# A nanobody against a bacterial putative alcohol dehydrogenase

The binder covers a patch of helices and loops on a putative alcohol dehydrogenase from bacteria, where nonpolar side chains lie among charged groups and exposed backbone. All structures and binding outcomes described here come from computation rather than measurement.

Target sequence: MISTFFIPAVNIIGTGCIDEAMLAIRKYGFLKALIVTDAGLAKAGVASQVAGLLVEQGIDSVVYDGAKPNPTIANVENGLALLRERQCDFVISLGGGSPHDCAKGIALCASNGGHISDYEGVDRSAKPQLPLIAINTTAGTASEMTRFCIITDEARHVKMAIIDRNVTPLLSVNDPNMMIAMPKSLTAATGMDALTHAIEAYVSTAANPITDACALQAMALIANNLRDAFTNGANITARENMAYAQFLAGMAFNNVAADRKLTH

Starting nanobody: QGQLVESGGGLVQPGGSLRLSCADAGSDFDYYMTGWYRQAPGKERELVARIVTPDIINYADFVKGRFTISRDNAKSTLYLQMNSLKPEDTAMYYCAKQRIDYYPNLYSYWGQGTRVTVSA

This is the structural model for those sequences.
């Protein structure tokens, strides 16, 4: 059996690592970010905090807070229009799965052109996406590191699956300090999503020694830390271990799904 | 990988114009972010202009309206039209291309440069 393994080029994980991420971003030489986030994170000042860190590195930014739950084609088109109008040369996704998926759609179309529905399916893009840096605020879906992008086509009433190496973020950032504010219900739901991904990867017929190692360690970390993160959201050790667990579950899940027969 | 070859530099009077060209022998120009950089003696290399996508073009602040970057994908050639040249534009001008899906500078390719001298 031949196995292919997909992971972002750079992954930075750990408490306080947002500062290391900013140094890494500076090295690329980009001038202006589109920060794709949701209205809640924008209102809470999290997007402004990230913009401030970019200014310290000499990088300008524009905040797009139009990523909705189950992001739509319209959300992608509006973000892409803003990116072009403001001449942003890279994308930051800030949040959980919805901002990450919206940003993946924006970054893909920015470089490849056309309509986002042109990319529905498996590896339909011809070019690398506009650089995408994913700053994760949830410990669950691992969308900050996967090759999956789910966009709702409201006209057809379907969720389009885009499964493409060119939606994988260039840099993933998992700083537990960005995850402390998750409410108990979100902590539990996303932690259980991570556990489900690890179990599904482990029992997959496409499982291999790399994905099994990732899945088993993810399960162990979740078993030992999810209750503590739920009980006390400020428990930074539990949050850090859950960030690692969901990343490991993502490494396993992203790489056992048969790319031509995968349903998300 | 291709080899990038710059041309079109030279000596010009202040207020004059030059057009720089950069040919990519590798024929994969379409898949890179491409641009012009310059380095004056004793100075750091600095961005002049860069095409990120057909719709997203970076210009350094000092360029403002004087230079225009363009690309002919059929000829795999990058251009820099330089108008209203000033003595401070005197530098070696480099063409570069960069893969955007890798760690920074790992797959950045540079030409050998073309000299632009602006003097009375």

Numbering runs sequentially along each chain, without an antibody scheme. Initially, the binder's CDR2 loop forms salt bridges from Arg50 to target Asp89 and from Asp55 to target Arg84, while CDR3 lies against target Tyr28 and Pro131. Each candidate makes replacements in the incumbent, the best binder so far, and is compared with it.

## CDR3 and CDR2 at target Tyr28 and Gln87

Q: What does Tyr102 to Gly do in CDR3?

A: Predicted binding is about the same, so the incumbent stays. The tyrosine only grazes target Tyr28 and Leu170, while glycine makes a backbone hydrogen bond to that Tyr28. The ring appears dispensable.

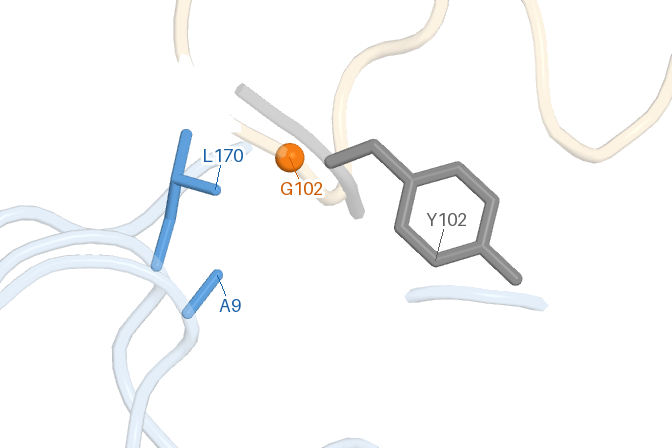
Tyr102 to Gly, with the old side chain gray, the new residue orange, and target Ala9 and Leu170 blue. The close-ups each come from a single predicted structure, whose polar contacts are dashed; a bond that most other predictions lack is treated as absent in the text.

Q: How does Ile57 to Asp fare in CDR2?

A: It is inferior by the score and is dropped. Isoleucine's backbone hydrogen bond to target Gln87 disappears, and aspartate finds no lasting contact. A charged side chain may hold this backbone less well in place.

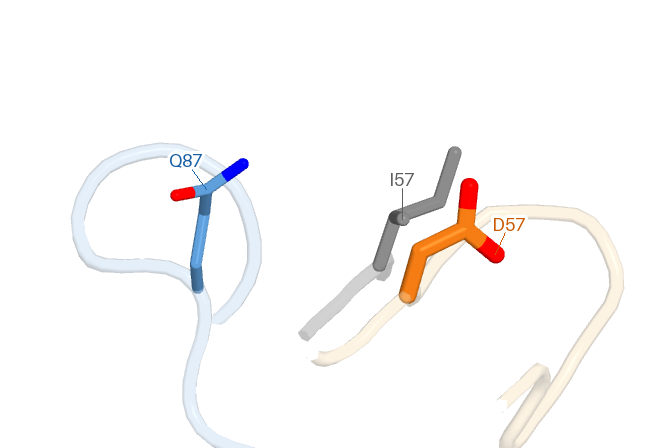
Ile57 to Asp, with target Gln87.

Q: What follows from Val52 to Thr in CDR2 together with Pro104 to Gly in CDR3?

A: Predicted binding is much stronger, and this candidate becomes the incumbent. Threonine rests against target Asp89, as valine does. Proline lies against target Lys27 and Tyr28, whereas glycine makes a backbone hydrogen bond to Tyr28, perhaps helped by its flexibility and free amide hydrogen.

Elsewhere, binder Leu47 gains contact with target Leu31, binder Ile100 meets target Tyr28, and binder Asn58 bonds to the backbone of target Gln87. Binder Tyr103 leaves target Val10. This candidate alone cannot divide the credit between its replacements.

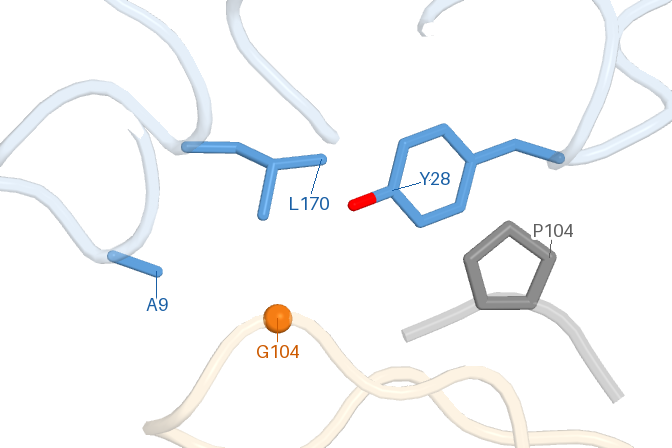
Pro104 to Gly, with the old binder laid onto the new pose, and target Ala9, Tyr28 and Leu170.

## The CDR1 edge

Q: What happens with Tyr31 to Asp?

A: Predicted binding is far weaker, and tyrosine stays. Its ring lies against target Lys127 and Pro128. With aspartate the binder sits differently, and the new residue touches target Pro183 and Lys184, hydrogen bonding to target Ser185 and the Lys184 backbone. The ring may help secure the incumbent's placement.

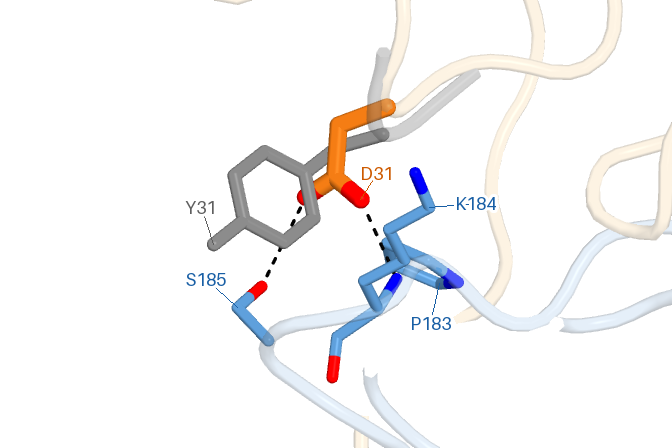
Tyr31 to Asp, with the old binder laid onto the new pose, and target Pro183, Lys184 and Ser185.

## Around target Phe30, Leu31 and Asp89

Q: How does Arg50 to Pro affect CDR2?

A: The candidate is far inferior by the score and is discarded. Arginine pairs with target Asp89 and hydrogen bonds to the backbone of target Gly29. Proline offers neither charge nor a donor, and the binder can no longer be placed reliably.

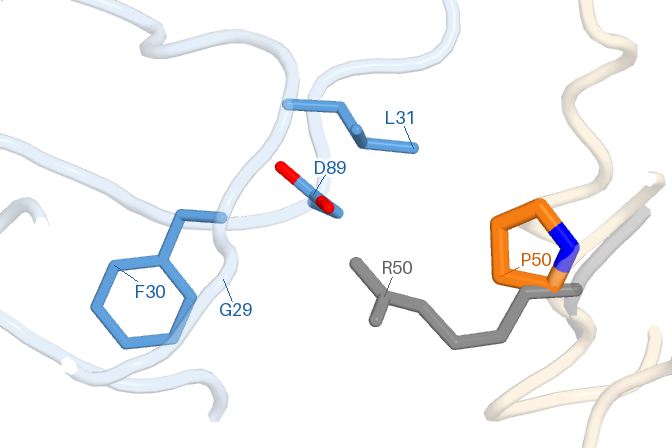
Arg50 to Pro, overlaid on the earlier pose, with target Gly29, Phe30, Leu31 and Asp89.

Q: What about Ile56 to Gln in CDR2 with Ile100 to Phe in CDR3?

A: Much weaker predicted binding rules this pair out. Binder Ile56 sits against target Leu83, Arg84 and Asp89, and binder Ile100 against target Tyr28, Phe30, Pro131 and Leu170. The candidate's placement is uncertain. Glutamine's polarity, phenylalanine's bulk or both could be responsible.

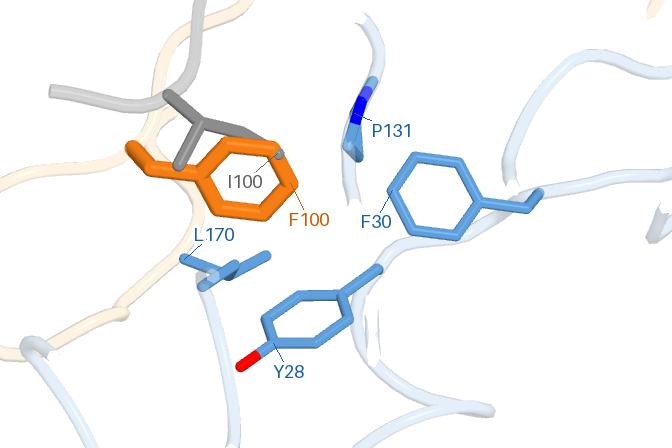
Ile100 to Phe, with target Tyr28, Phe30, Pro131 and Leu170.

Q: What comes of Thr52 to Tyr plus Asn58 to Arg, both in CDR2?

A: By the score this is greatly inferior, and neither is kept. Threonine contacts target Asp89, while asparagine touches target Leu31 and bonds to the backbone of target Gln87. No dependable arrangement emerges for the candidate. Either larger side chain might crowd the interface.

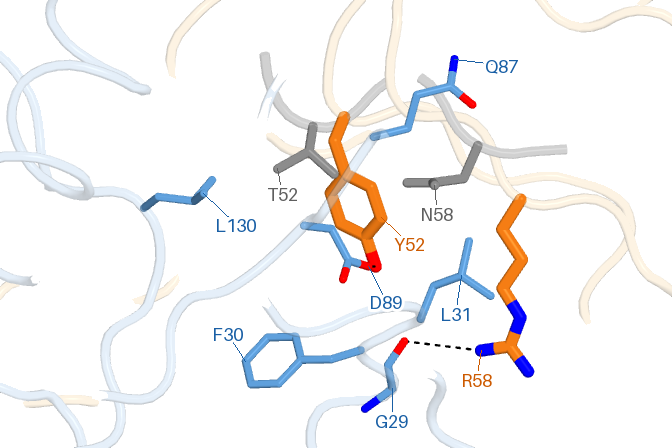
Thr52 to Tyr and Asn58 to Arg, with target Leu31, Gln87, Asp89 and neighbors.

Q: How does Arg50 to Ser compare?

A: Predicted binding is far weaker, so arginine remains. The binder's position is unresolved, and serine is uncharged and probably too short to link target Gly29 and Asp89. Since serine lacks proline's backbone constraint, losing arginine's interactions is the likelier explanation for both results.

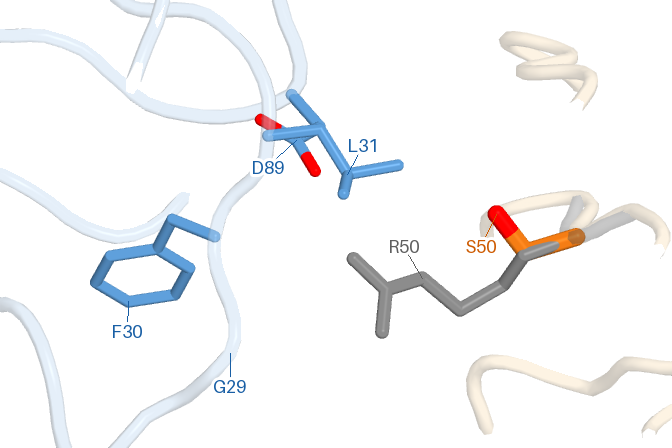
Arg50 to Ser, overlaid on the earlier pose, with target Gly29, Phe30, Leu31 and Asp89.

Q: What does Asn58 to Ile do?

A: It proves far inferior by the score and is set aside. No trustworthy complex is modelled. Isoleucine might suit target Leu31, but its side chain cannot hydrogen bond to the backbone of target Gln87, suggesting that asparagine's compact amide matters.

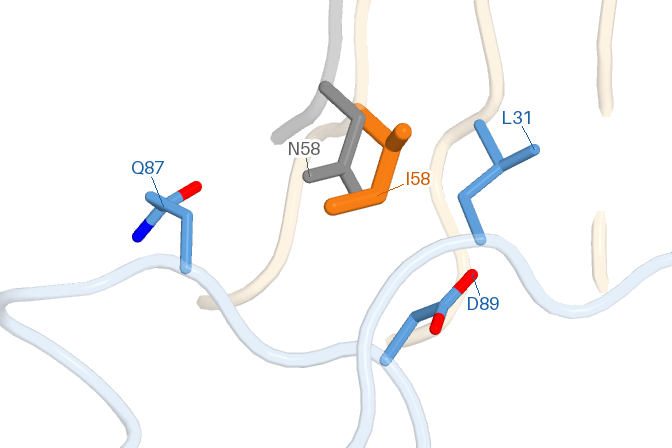
Asn58 to Ile, with target Leu31, Gln87 and Asp89.

## Along CDR3 and CDR1

Q: What is the effect of Asn105 to Arg in CDR3?

A: Predicted binding is stronger, making this the incumbent. Neither residue touches the target consistently, and binder Tyr31 loses contact with target Pro128. The contacts do not explain the gain.

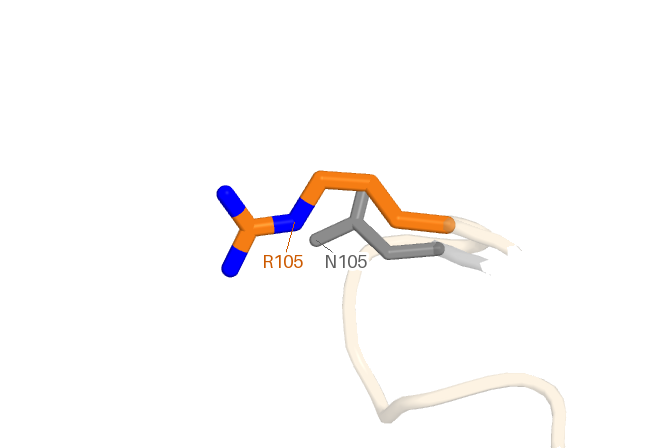
Asn105 to Arg, with no target residue near enough to draw.

Q: And Asp30 to Glu in CDR1?

A: The candidate is roughly level by the score and is not adopted. The side chain lengthens but keeps its charge, and neither version has a persistent target partner.

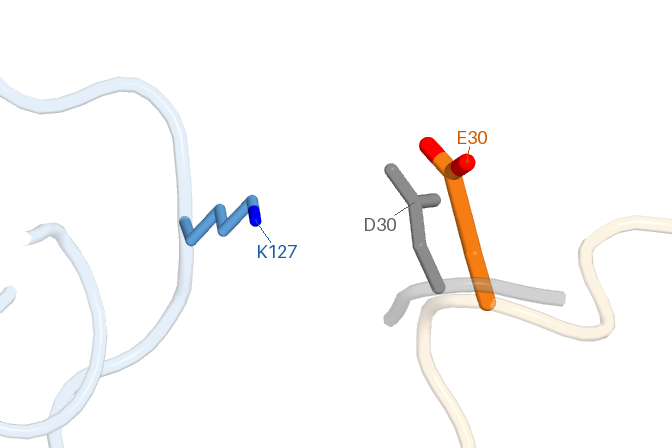
Asp30 to Glu, with target Lys127.

Q: How does Met33 to Arg fare in CDR1?

A: Superior by the score, it takes over as incumbent. Methionine makes no lasting contact, whereas arginine hydrogen bonds to the backbone of target Tyr28. A long side chain tipped with donors plausibly suits an exposed carbonyl there.

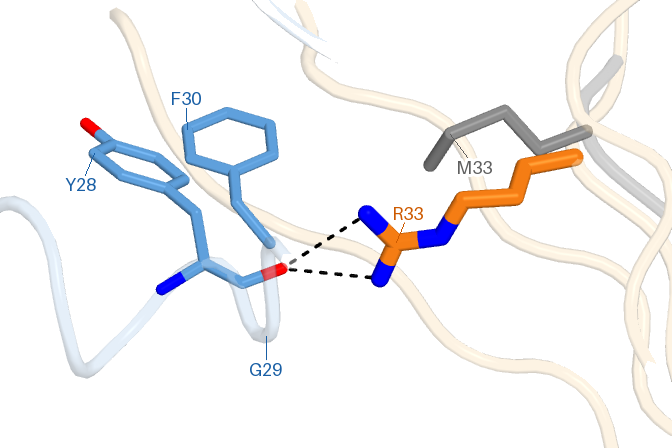
Met33 to Arg, with target Tyr28, Gly29 and Phe30.

## CDR2 and CDR3 around target Leu83, Leu130 and Tyr28

Q: What follows from Ile56 to Val with Ile57 to Val?

A: Predicted binding is little changed, and both isoleucines stay. Val56 keeps contact with target Gln87 and Asp89 but loses target Leu83 and Arg84. Val57 retains the backbone bond to target Gln87. Valine's similar branched, nonpolar shape seems sufficient.

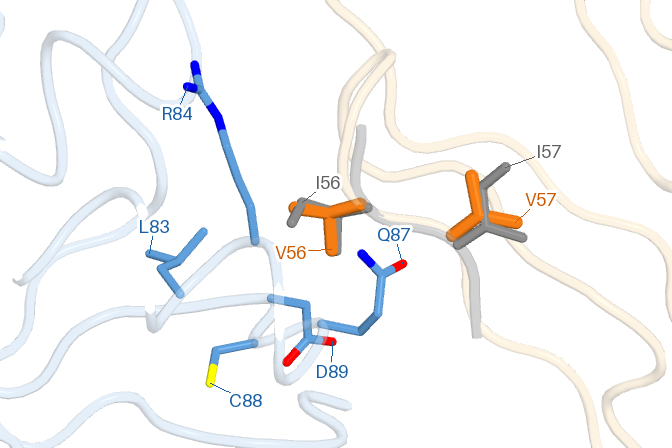
Ile56 to Val and Ile57 to Val, with target Leu83, Arg84, Gln87, Cys88 and Asp89.

Q: What about Ile56 to Met with Ile100 to Phe?

A: The pair gives much weaker predicted binding and is rejected. Methionine keeps target Leu83 and Arg84 but trades target Gln87 and Asp89 for Ala110 and Leu130. Phenylalanine touches the same residues as Ile100, while binder Arg50 loses contact with target Leu31. Both candidates carrying Phe100 fare badly, which casts suspicion on it, but it is never tested alone.

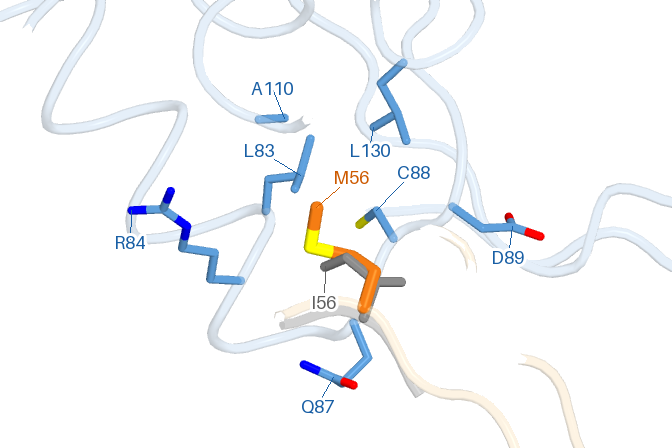
Ile56 to Met, with target Leu83, Arg84, Gln87, Asp89, Ala110 and Leu130.

Q: What does Thr53 to Met do in CDR2?

A: It is comparable by the score, and the incumbent holds. Threonine only brushes target Ala110 and Leu130, while methionine settles against target Ser111 and Leu130. Binder Ile56 gains target Leu130 but loses Arg84 and Gln87, and binder Ile100 loses target Pro131. Gains and losses may cancel.

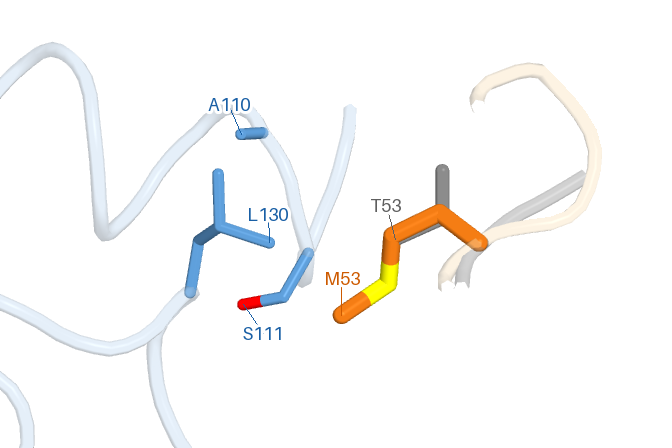
Thr53 to Met, with target Ala110, Ser111 and Leu130.

Q: What happens when Thr52 to Val restores the starting residue?

A: Predicted binding is essentially unchanged, so threonine stays. Either residue contacts target Asp89, though binder Ile56 exchanges target Arg84 for Leu130. The hydroxyl seems unnecessary, pointing to Gly104 as the likely source of the earlier paired gain.

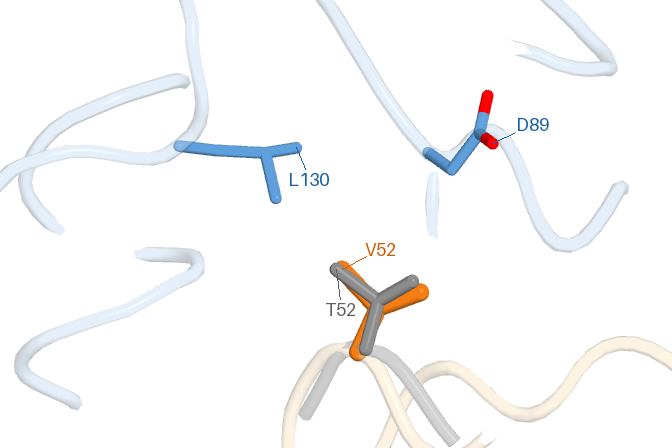
Thr52 to Val, with target Asp89 and Leu130.

Q: How does Gly104 to Leu affect CDR3?

A: The result is far inferior by the score, and glycine is retained. Glycine's backbone bonds to target Tyr28, whereas the leucine candidate has no reliable placement. Together with the proline comparison, this suggests a need for minimal bulk or glycine's backbone freedom.

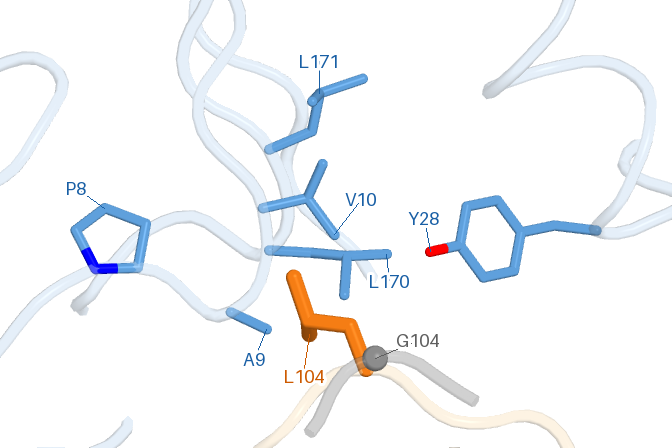
Gly104 to Leu, overlaid on the earlier pose, with target Ala9, Val10, Tyr28, Leu170 and neighbors.

## The whole interface

The best design carries Met33 to Arg, Val52 to Thr, Pro104 to Gly and Asn105 to Arg. Its predicted binding is far stronger than the starting design's, and its interface is modelled with confidence.

Final sequence: QGQLVESGGGLVQPGGSLRLSCADAGSDFDYYRTGWYRQAPGKERELVARITTPDIINYADFVKGRFTISRDNAKSTLYLQMNSLKPEDTAMYYCAKQRIDYYGRLYSYWGQGTRVTVSA

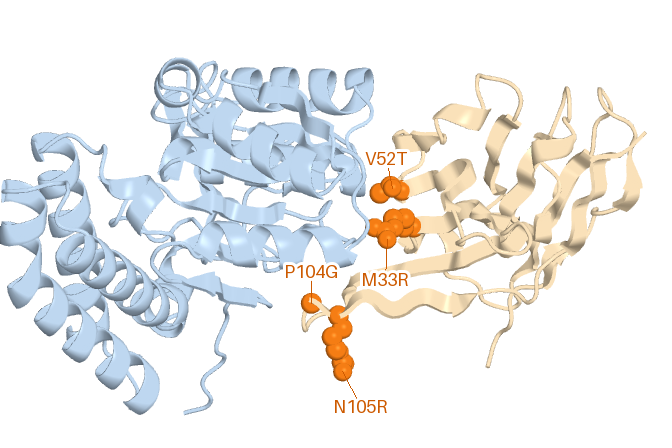
The final complex, with the target pale blue, the binder pale orange, and side chains that differ from the start as orange spheres.

In CDR2, the predictions favor Arg50 linking target Asp89 and Gly29, and Asn58 bonding to the backbone of target Gln87. Binder Asp55 keeps its salt bridge to target Arg84, though it is never varied. Isoleucine or valine suits binder positions 56 and 57, and threonine or valine suits 52.

Around target Tyr28, they favor glycine at binder position 104, arginine at 33 and a retained, nonpolar Ile100. Tyrosine is preferred at binder position 31, and arginine at 105 helps for unclear reasons.

The predictions argue against Pro or Ser at binder position 50, Ile at 58, Asp at 31 or 57, and Leu or probably Pro at 104. They also disfavor Tyr52 combined with Arg58, and Phe100 combined with Gln56 or Met56.